A phenylalanine on a strand stands out in the site considered here, a large aromatic ring among many polar and charged side chains. It belongs to the target, a phage head-tail adaptor from Fusobacterium, of which the sequence shown may be a single domain.

Target sequence: MNHKAVLERTYIATAKVYGYEKVKEKGITKNKEIVLIEQLKCRIDYETITGTEQGNLGKVYQQVILFCNPDIRIPPNSKIEVTQLGRTETYWSSGKPAVYSSHQEIILQVKEVA

The starting design is a helical minibinder of 74 residues: NVEELEEAIEELYQEYLKPYRKKLKEAKKMSGKEKKEIKKRLKERIRRFLSYLLEAFAENPELVSIIEKRIKKV

All structures here are computed, and each stated effect on binding comes from a calculated score of the interface, with no experiment behind it. Mutations are always in the binder, and each mutant is made from and compared with the working design, the best one so far.

What does I to M at position 9 do?

Prediction: The mutant is about as likely to bind as the start, by the model. A branched hydrophobic side chain in helix 1 becomes a more flexible one. Neither design can be placed reliably on the target, so there are no contacts to compare, and I9 stays.

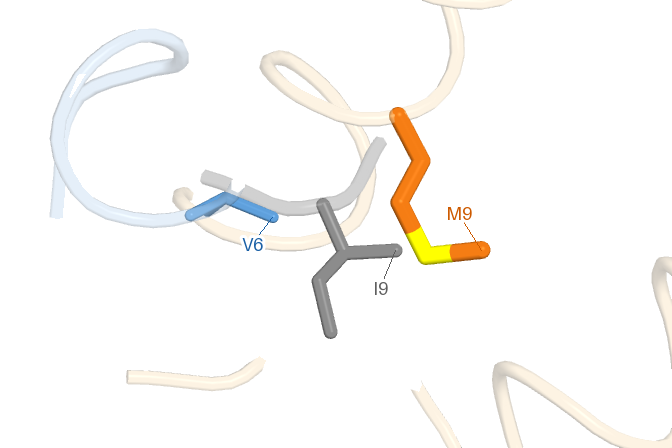
I to M at position 9 is shown near target V6, with the old side chain gray, the new one orange and target residues blue. Here and below, any dashes link polar atoms that lie close in one sampled model; some don't hold up in repeat predictions, and the text doesn't count them.

How does R to M at position 45 fare?

Prediction: It is inferior by the score, and R45 stays. Methionine keeps a long side chain in helix 2 but removes the positive charge. That charge may be useful, though both poses are too uncertain to identify a partner.

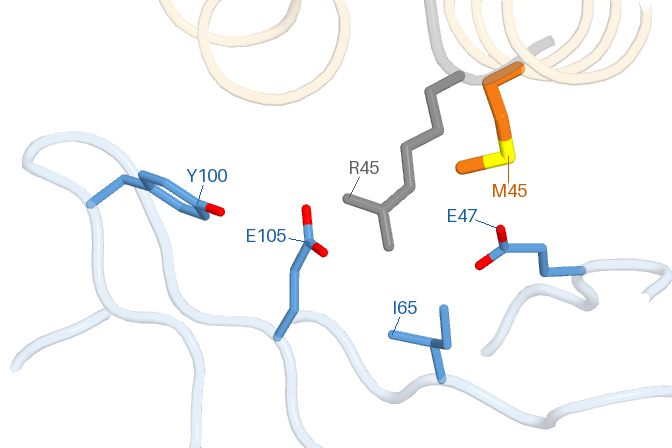
R to M at position 45 is shown with target E47, I65, Y100 and E105.

What follows from combining E to V at position 37, R to K at position 45 and E to Q at position 59?

Prediction: The score hardly moves, and none is kept. Helix 2 and a loop each lose an acidic group, while position 45 remains positive. The pose is still unresolved, and the separate effects could be small or could cancel.

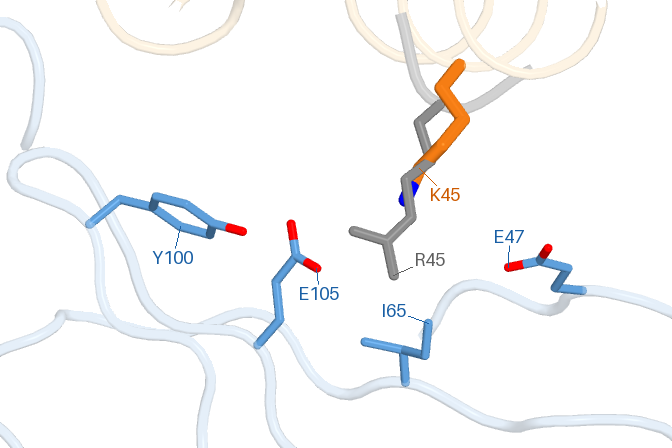
R to K at position 45 is shown with target E47, I65, Y100 and E105.

What happens with L to R at position 12?

Prediction: Binding becomes less likely, by the model, so L12 stays. A long, charged side chain replaces a hydrophobic one in helix 1. It may disturb nonpolar packing, but no dependable pose confirms this.

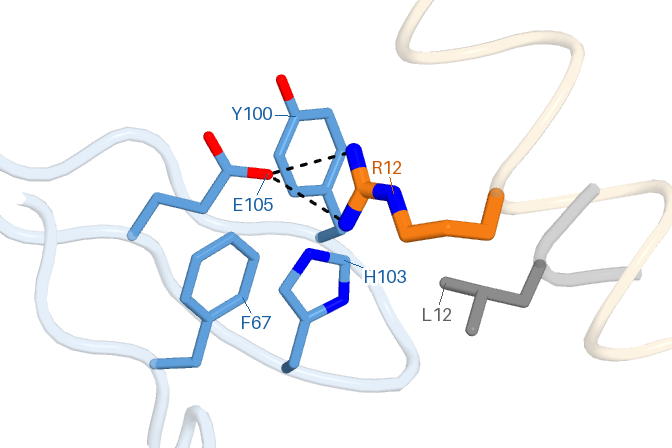
L to R at position 12 is shown with target F67, Y100, H103 and E105, the old binder laid onto the new pose.

How does R to Y at position 48 compare?

Prediction: This mutant is inferior by the score and is dropped. An aromatic ring replaces a flexible, positive side chain in helix 2. Either lost charge or altered shape could be responsible, since the binder's placement remains uncertain.

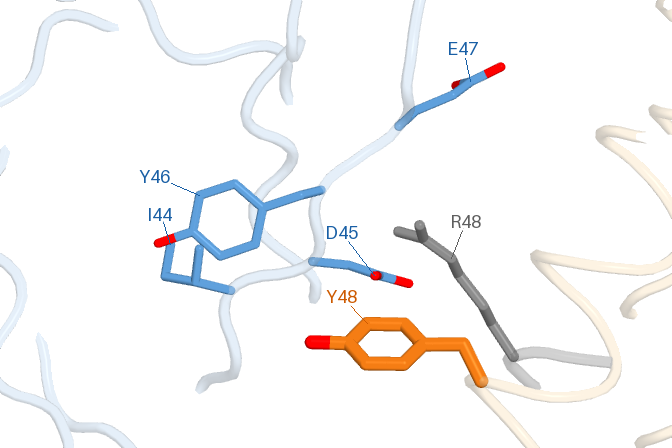
R to Y at position 48 is shown with target I44, D45, Y46 and E47.

What about L to N at position 12?

Prediction: By the model, the mutant is less likely to bind, and L12 is retained. Asparagine is polar and suits helices less well than leucine. Either property might matter, and there are no trustworthy contacts to decide between them.

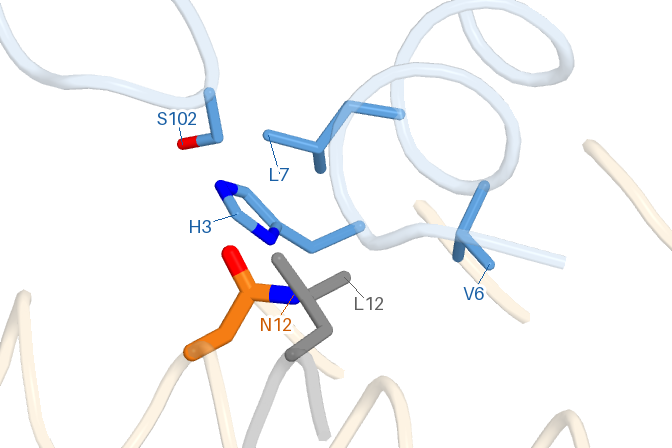
L to N at position 12 is shown with target H3, V6, L7 and S102.

What is the effect of R to E at position 41?

Prediction: The designs are about level by the score, and R41 stays. Reversing this charge in helix 2 makes little difference to a binder that has no settled pose with either residue.

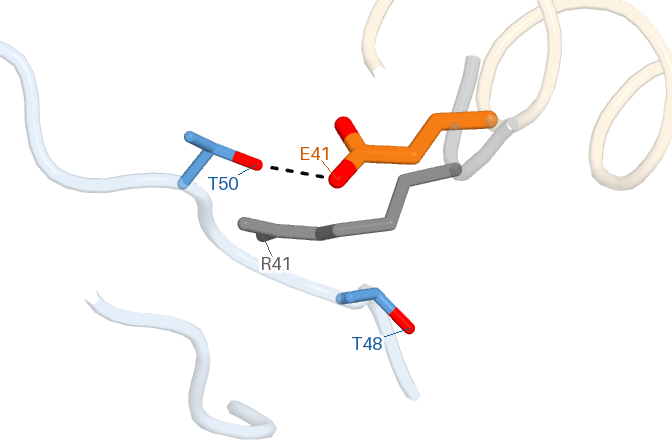
R to E at position 41 is shown with target T48 and T50, the old binder laid onto the new pose.

How does L to T at position 12 fare?

Prediction: Binding is about equally likely, by the model, and L12 stays. Threonine is tolerated where arginine and asparagine are not, perhaps because its methyl group preserves some nonpolar character. With the pose still undefined, that is only an inference.

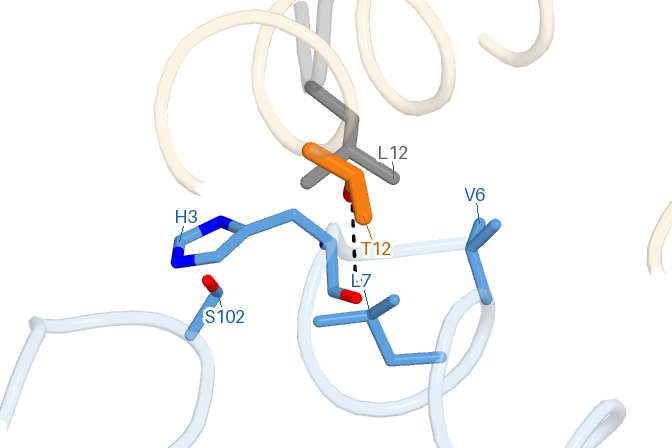
L to T at position 12 is shown with target H3, V6, L7 and S102.

What does Y to F at position 52 do?

Prediction: The score is essentially unchanged, and the start remains the working design. Removing the hydroxyl from this ring in helix 2 does not settle the pose, which suggests that the hydroxyl is neither a major help nor a major obstacle.

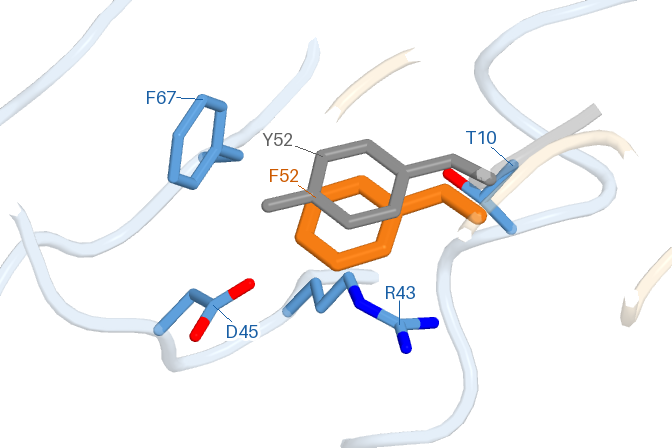
Y to F at position 52 is shown with target T10, R43, D45 and F67.

What does Y to W at position 52 do?

Prediction: The modelled interface improves, and this mutant becomes the working design. The binder now has a credible pose, in which W52 rests against target T10, R43, D45 and F67, the strand phenylalanine. Tryptophan offers a broad, flat surface to the target's aromatic ring and to the carbon portions of its polar neighbors. Since phenylalanine at position 52 makes no difference, the gain plausibly comes from the larger indole spanning the space between the target's helix and strands.

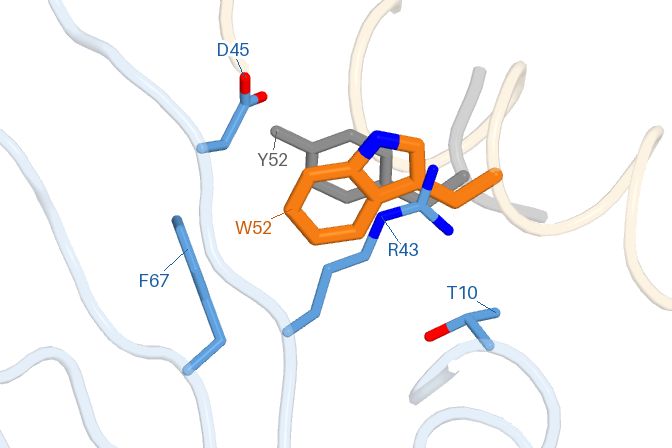
Y to W at position 52 is shown with target T10, R43, D45 and F67.

What happens with K to Q at position 35?

Prediction: The mutant is far superior by the score and is carried forward. Neither lysine nor glutamine at this helix 2 position touches the target consistently. The changes appear in helix 1, where binder E7 gains contact with target H3 and binder E15 with target Y100 and S101, while binder L12 loses target L7. Removing a positive charge from a lysine-rich stretch might steady the helix or alter its seating, but the contacts do not directly explain so large a gain.

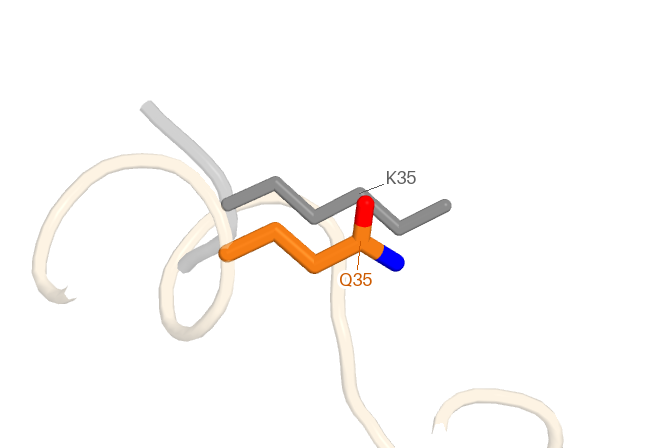
K to Q at position 35 is shown, with no target residue near enough to draw.

What comes of P to I at position 19, E to A at position 37 and F to M at position 49 together?

Prediction: This mutant is more likely to bind, by the model, and all three mutations join the working design. In helix 1, P19 has no persistent contact, whereas I19 lies against target Y100, a natural partner for a hydrophobic side chain. Replacing proline may also make the helix more regular. In helix 2, E37 likewise has no stable partner, while A37 meets target T52 and E53, perhaps because a small neutral residue approaches that acid more easily.

Position 49 gives up contact: binder F49 sits against target L7, Y11, F67 and H103, but M49 only grazes target L7. The pose also shifts. Binder L5, A8 and L12 pick up target M1, N2 and H3, respectively, while target H3 loses its packing with binder E7 and A8 and its hydrogen bond with binder E11. No single mutation can be credited with the net gain.

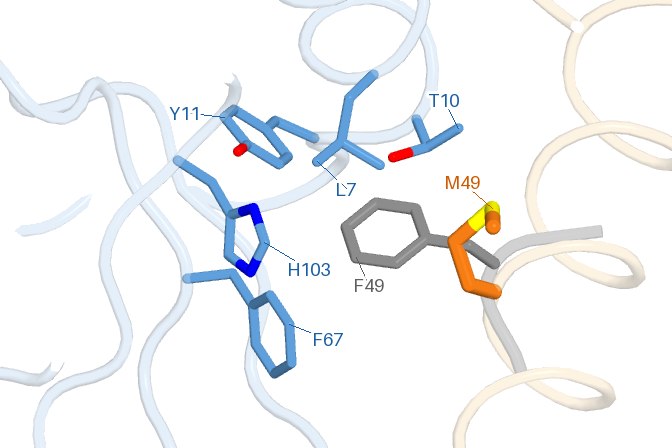
F to M at position 49 is shown with target L7, T10, Y11, F67 and H103.

How does A to G at position 8 compare?

Prediction: The modelled interface holds roughly steady, and A8 stays. In helix 1, alanine nestles against target N2 and V6, whereas glycine only brushes target N2, H3 and V6. Binder L5 also loses target M1, and binder L53 loses target T10. These contacts seem to contribute little.

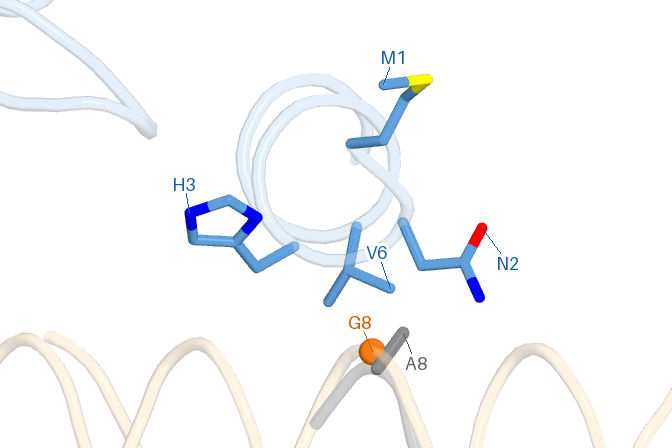
A to G at position 8 is shown with target M1, N2, H3 and V6.

What is the effect of E to V at position 11?

Prediction: The modelled interface deteriorates, so E11 stays. Both side chains touch target H3, but the rest of helix 1 rearranges. Binder A8 gains target H3, and binder E15 and Y16 gain target Y100, while binder L5, A8 and L12 lose target M1, N2 and H3, respectively. Glutamate may suit the polar histidine better, and valine's branching near the backbone is less favorable in a helix.

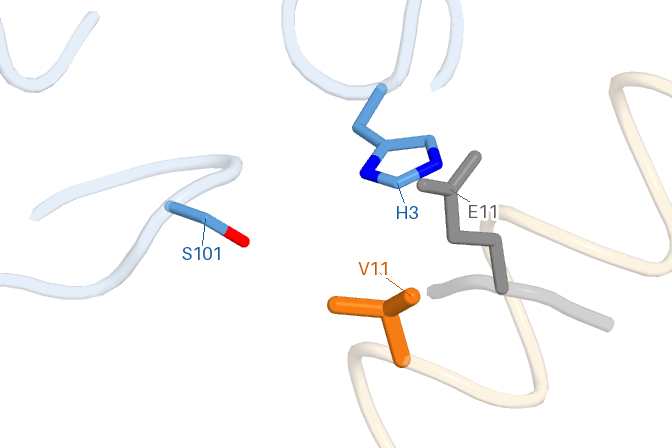
E to V at position 11 is shown with target H3 and S101.

What does R to K at position 45 do on its own?

Prediction: The mutant is comparable by the score, and R45 stays. Either residue forms salt bridges with target E47 and E105, although binder R41 no longer packs against target E47 in the mutant. Alongside the earlier loss with methionine, this suggests that positive charge matters more here than exact shape.

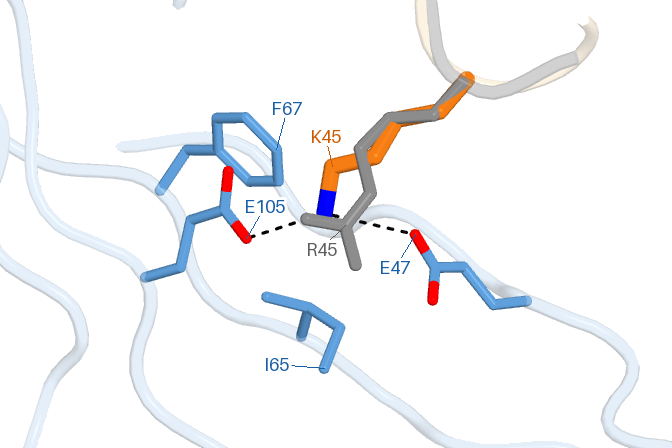
R to K at position 45 is shown with target E47, I65, F67 and E105.

What follows from I to L at position 9, E to V at position 11 and S to A at position 65?

Prediction: The mutant is far less likely to bind, by the model, and is discarded. Binder I9 skims target V6, a contact L9 does not maintain. Position 11 still touches target H3, and position 65 in helix 3 has no lasting contact either way. Binder A8, E15 and E34 gain target H3, Y100 and T52, respectively, while binder L5 and A8 lose target M1 and N2. V11 is harmful alone and probably contributes, but the contacts do not explain the further decline.

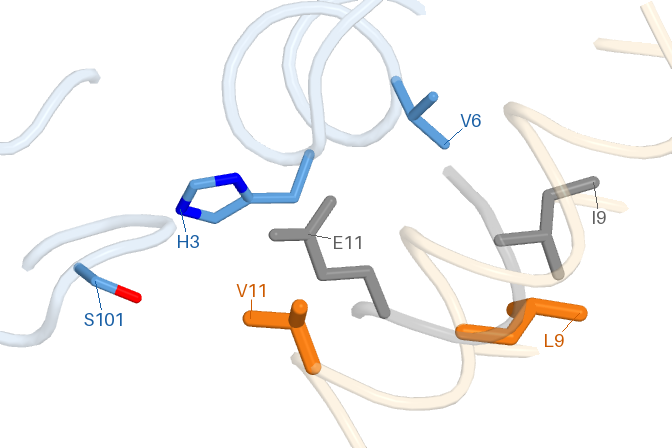
E to V at position 11 and I to L at position 9 are shown with target H3, V6 and S101.

How does Q to E at position 14 fare?

Prediction: It is about even by the score, and Q14 stays. Neither residue at this helix 1 position engages the target steadily, which may be why the added charge is tolerated. Binder L12 loses contact with target H3 at no evident cost.

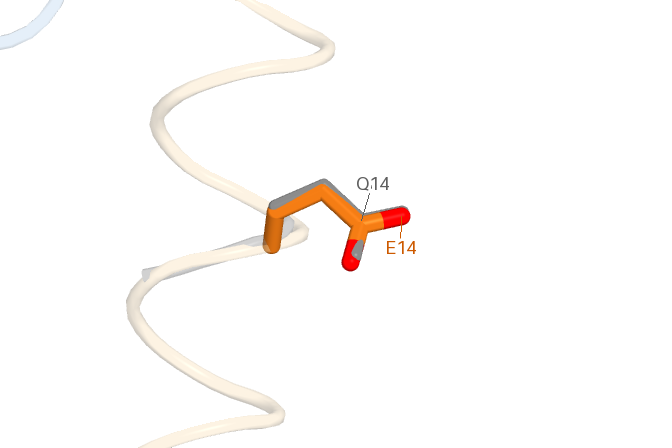
Q to E at position 14 is shown, with no target residue near enough to draw.

The best design overall carries P to I at position 19, K to Q at position 35, E to A at position 37, F to M at position 49 and Y to W at position 52. It is far superior to the start by the score, and its interface is predicted with confidence.

Final sequence: NVEELEEAIEELYQEYLKIYRKKLKEAKKMSGKEQKAIKKRLKERIRRMLSWLLEAFAENPELVSIIEKRIKKV

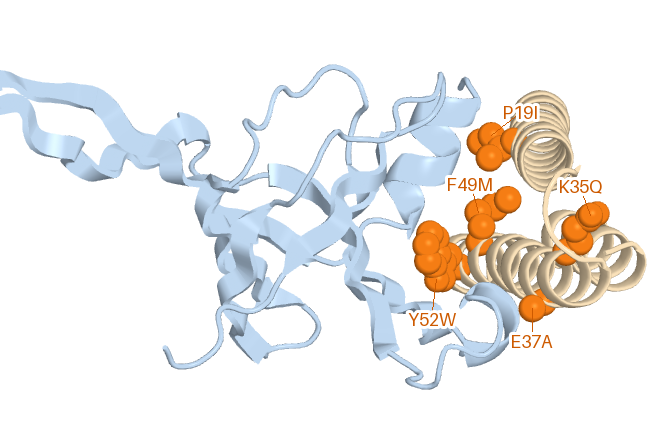
The whole final complex is shown with the target pale blue, the binder pale orange and the side chains that differ from the start as orange spheres.

Against this target, the predictions favor tryptophan at binder position 52, lying across target T10, R43, D45 and F67. Nearby they favor positive charge: arginine or lysine at position 45 for target E47 and E105, and arginine at position 48 for target D45 and E47. Binder R41 forms salt bridges with target E47 and E53, though reversing its charge is neutral before the pose settles. Binder E55, never varied, pairs with target R43.

The target's N-terminal region takes mostly nonpolar partners in the model, namely binder L5, A8, L12, L53, A56 and F57, with glutamate preferred to valine at position 11. Binder E15 hydrogen-bonds to target S101 and S102, flanked by binder Y16 on target H103 and binder I19 on target Y100. Binder I19, A37 and M49 are supported only as a group, while Q35 is strongly favored despite having no steady contact. The predictions advise against arginine or asparagine at binder position 12, valine at 11, methionine at 45 and tyrosine at 48.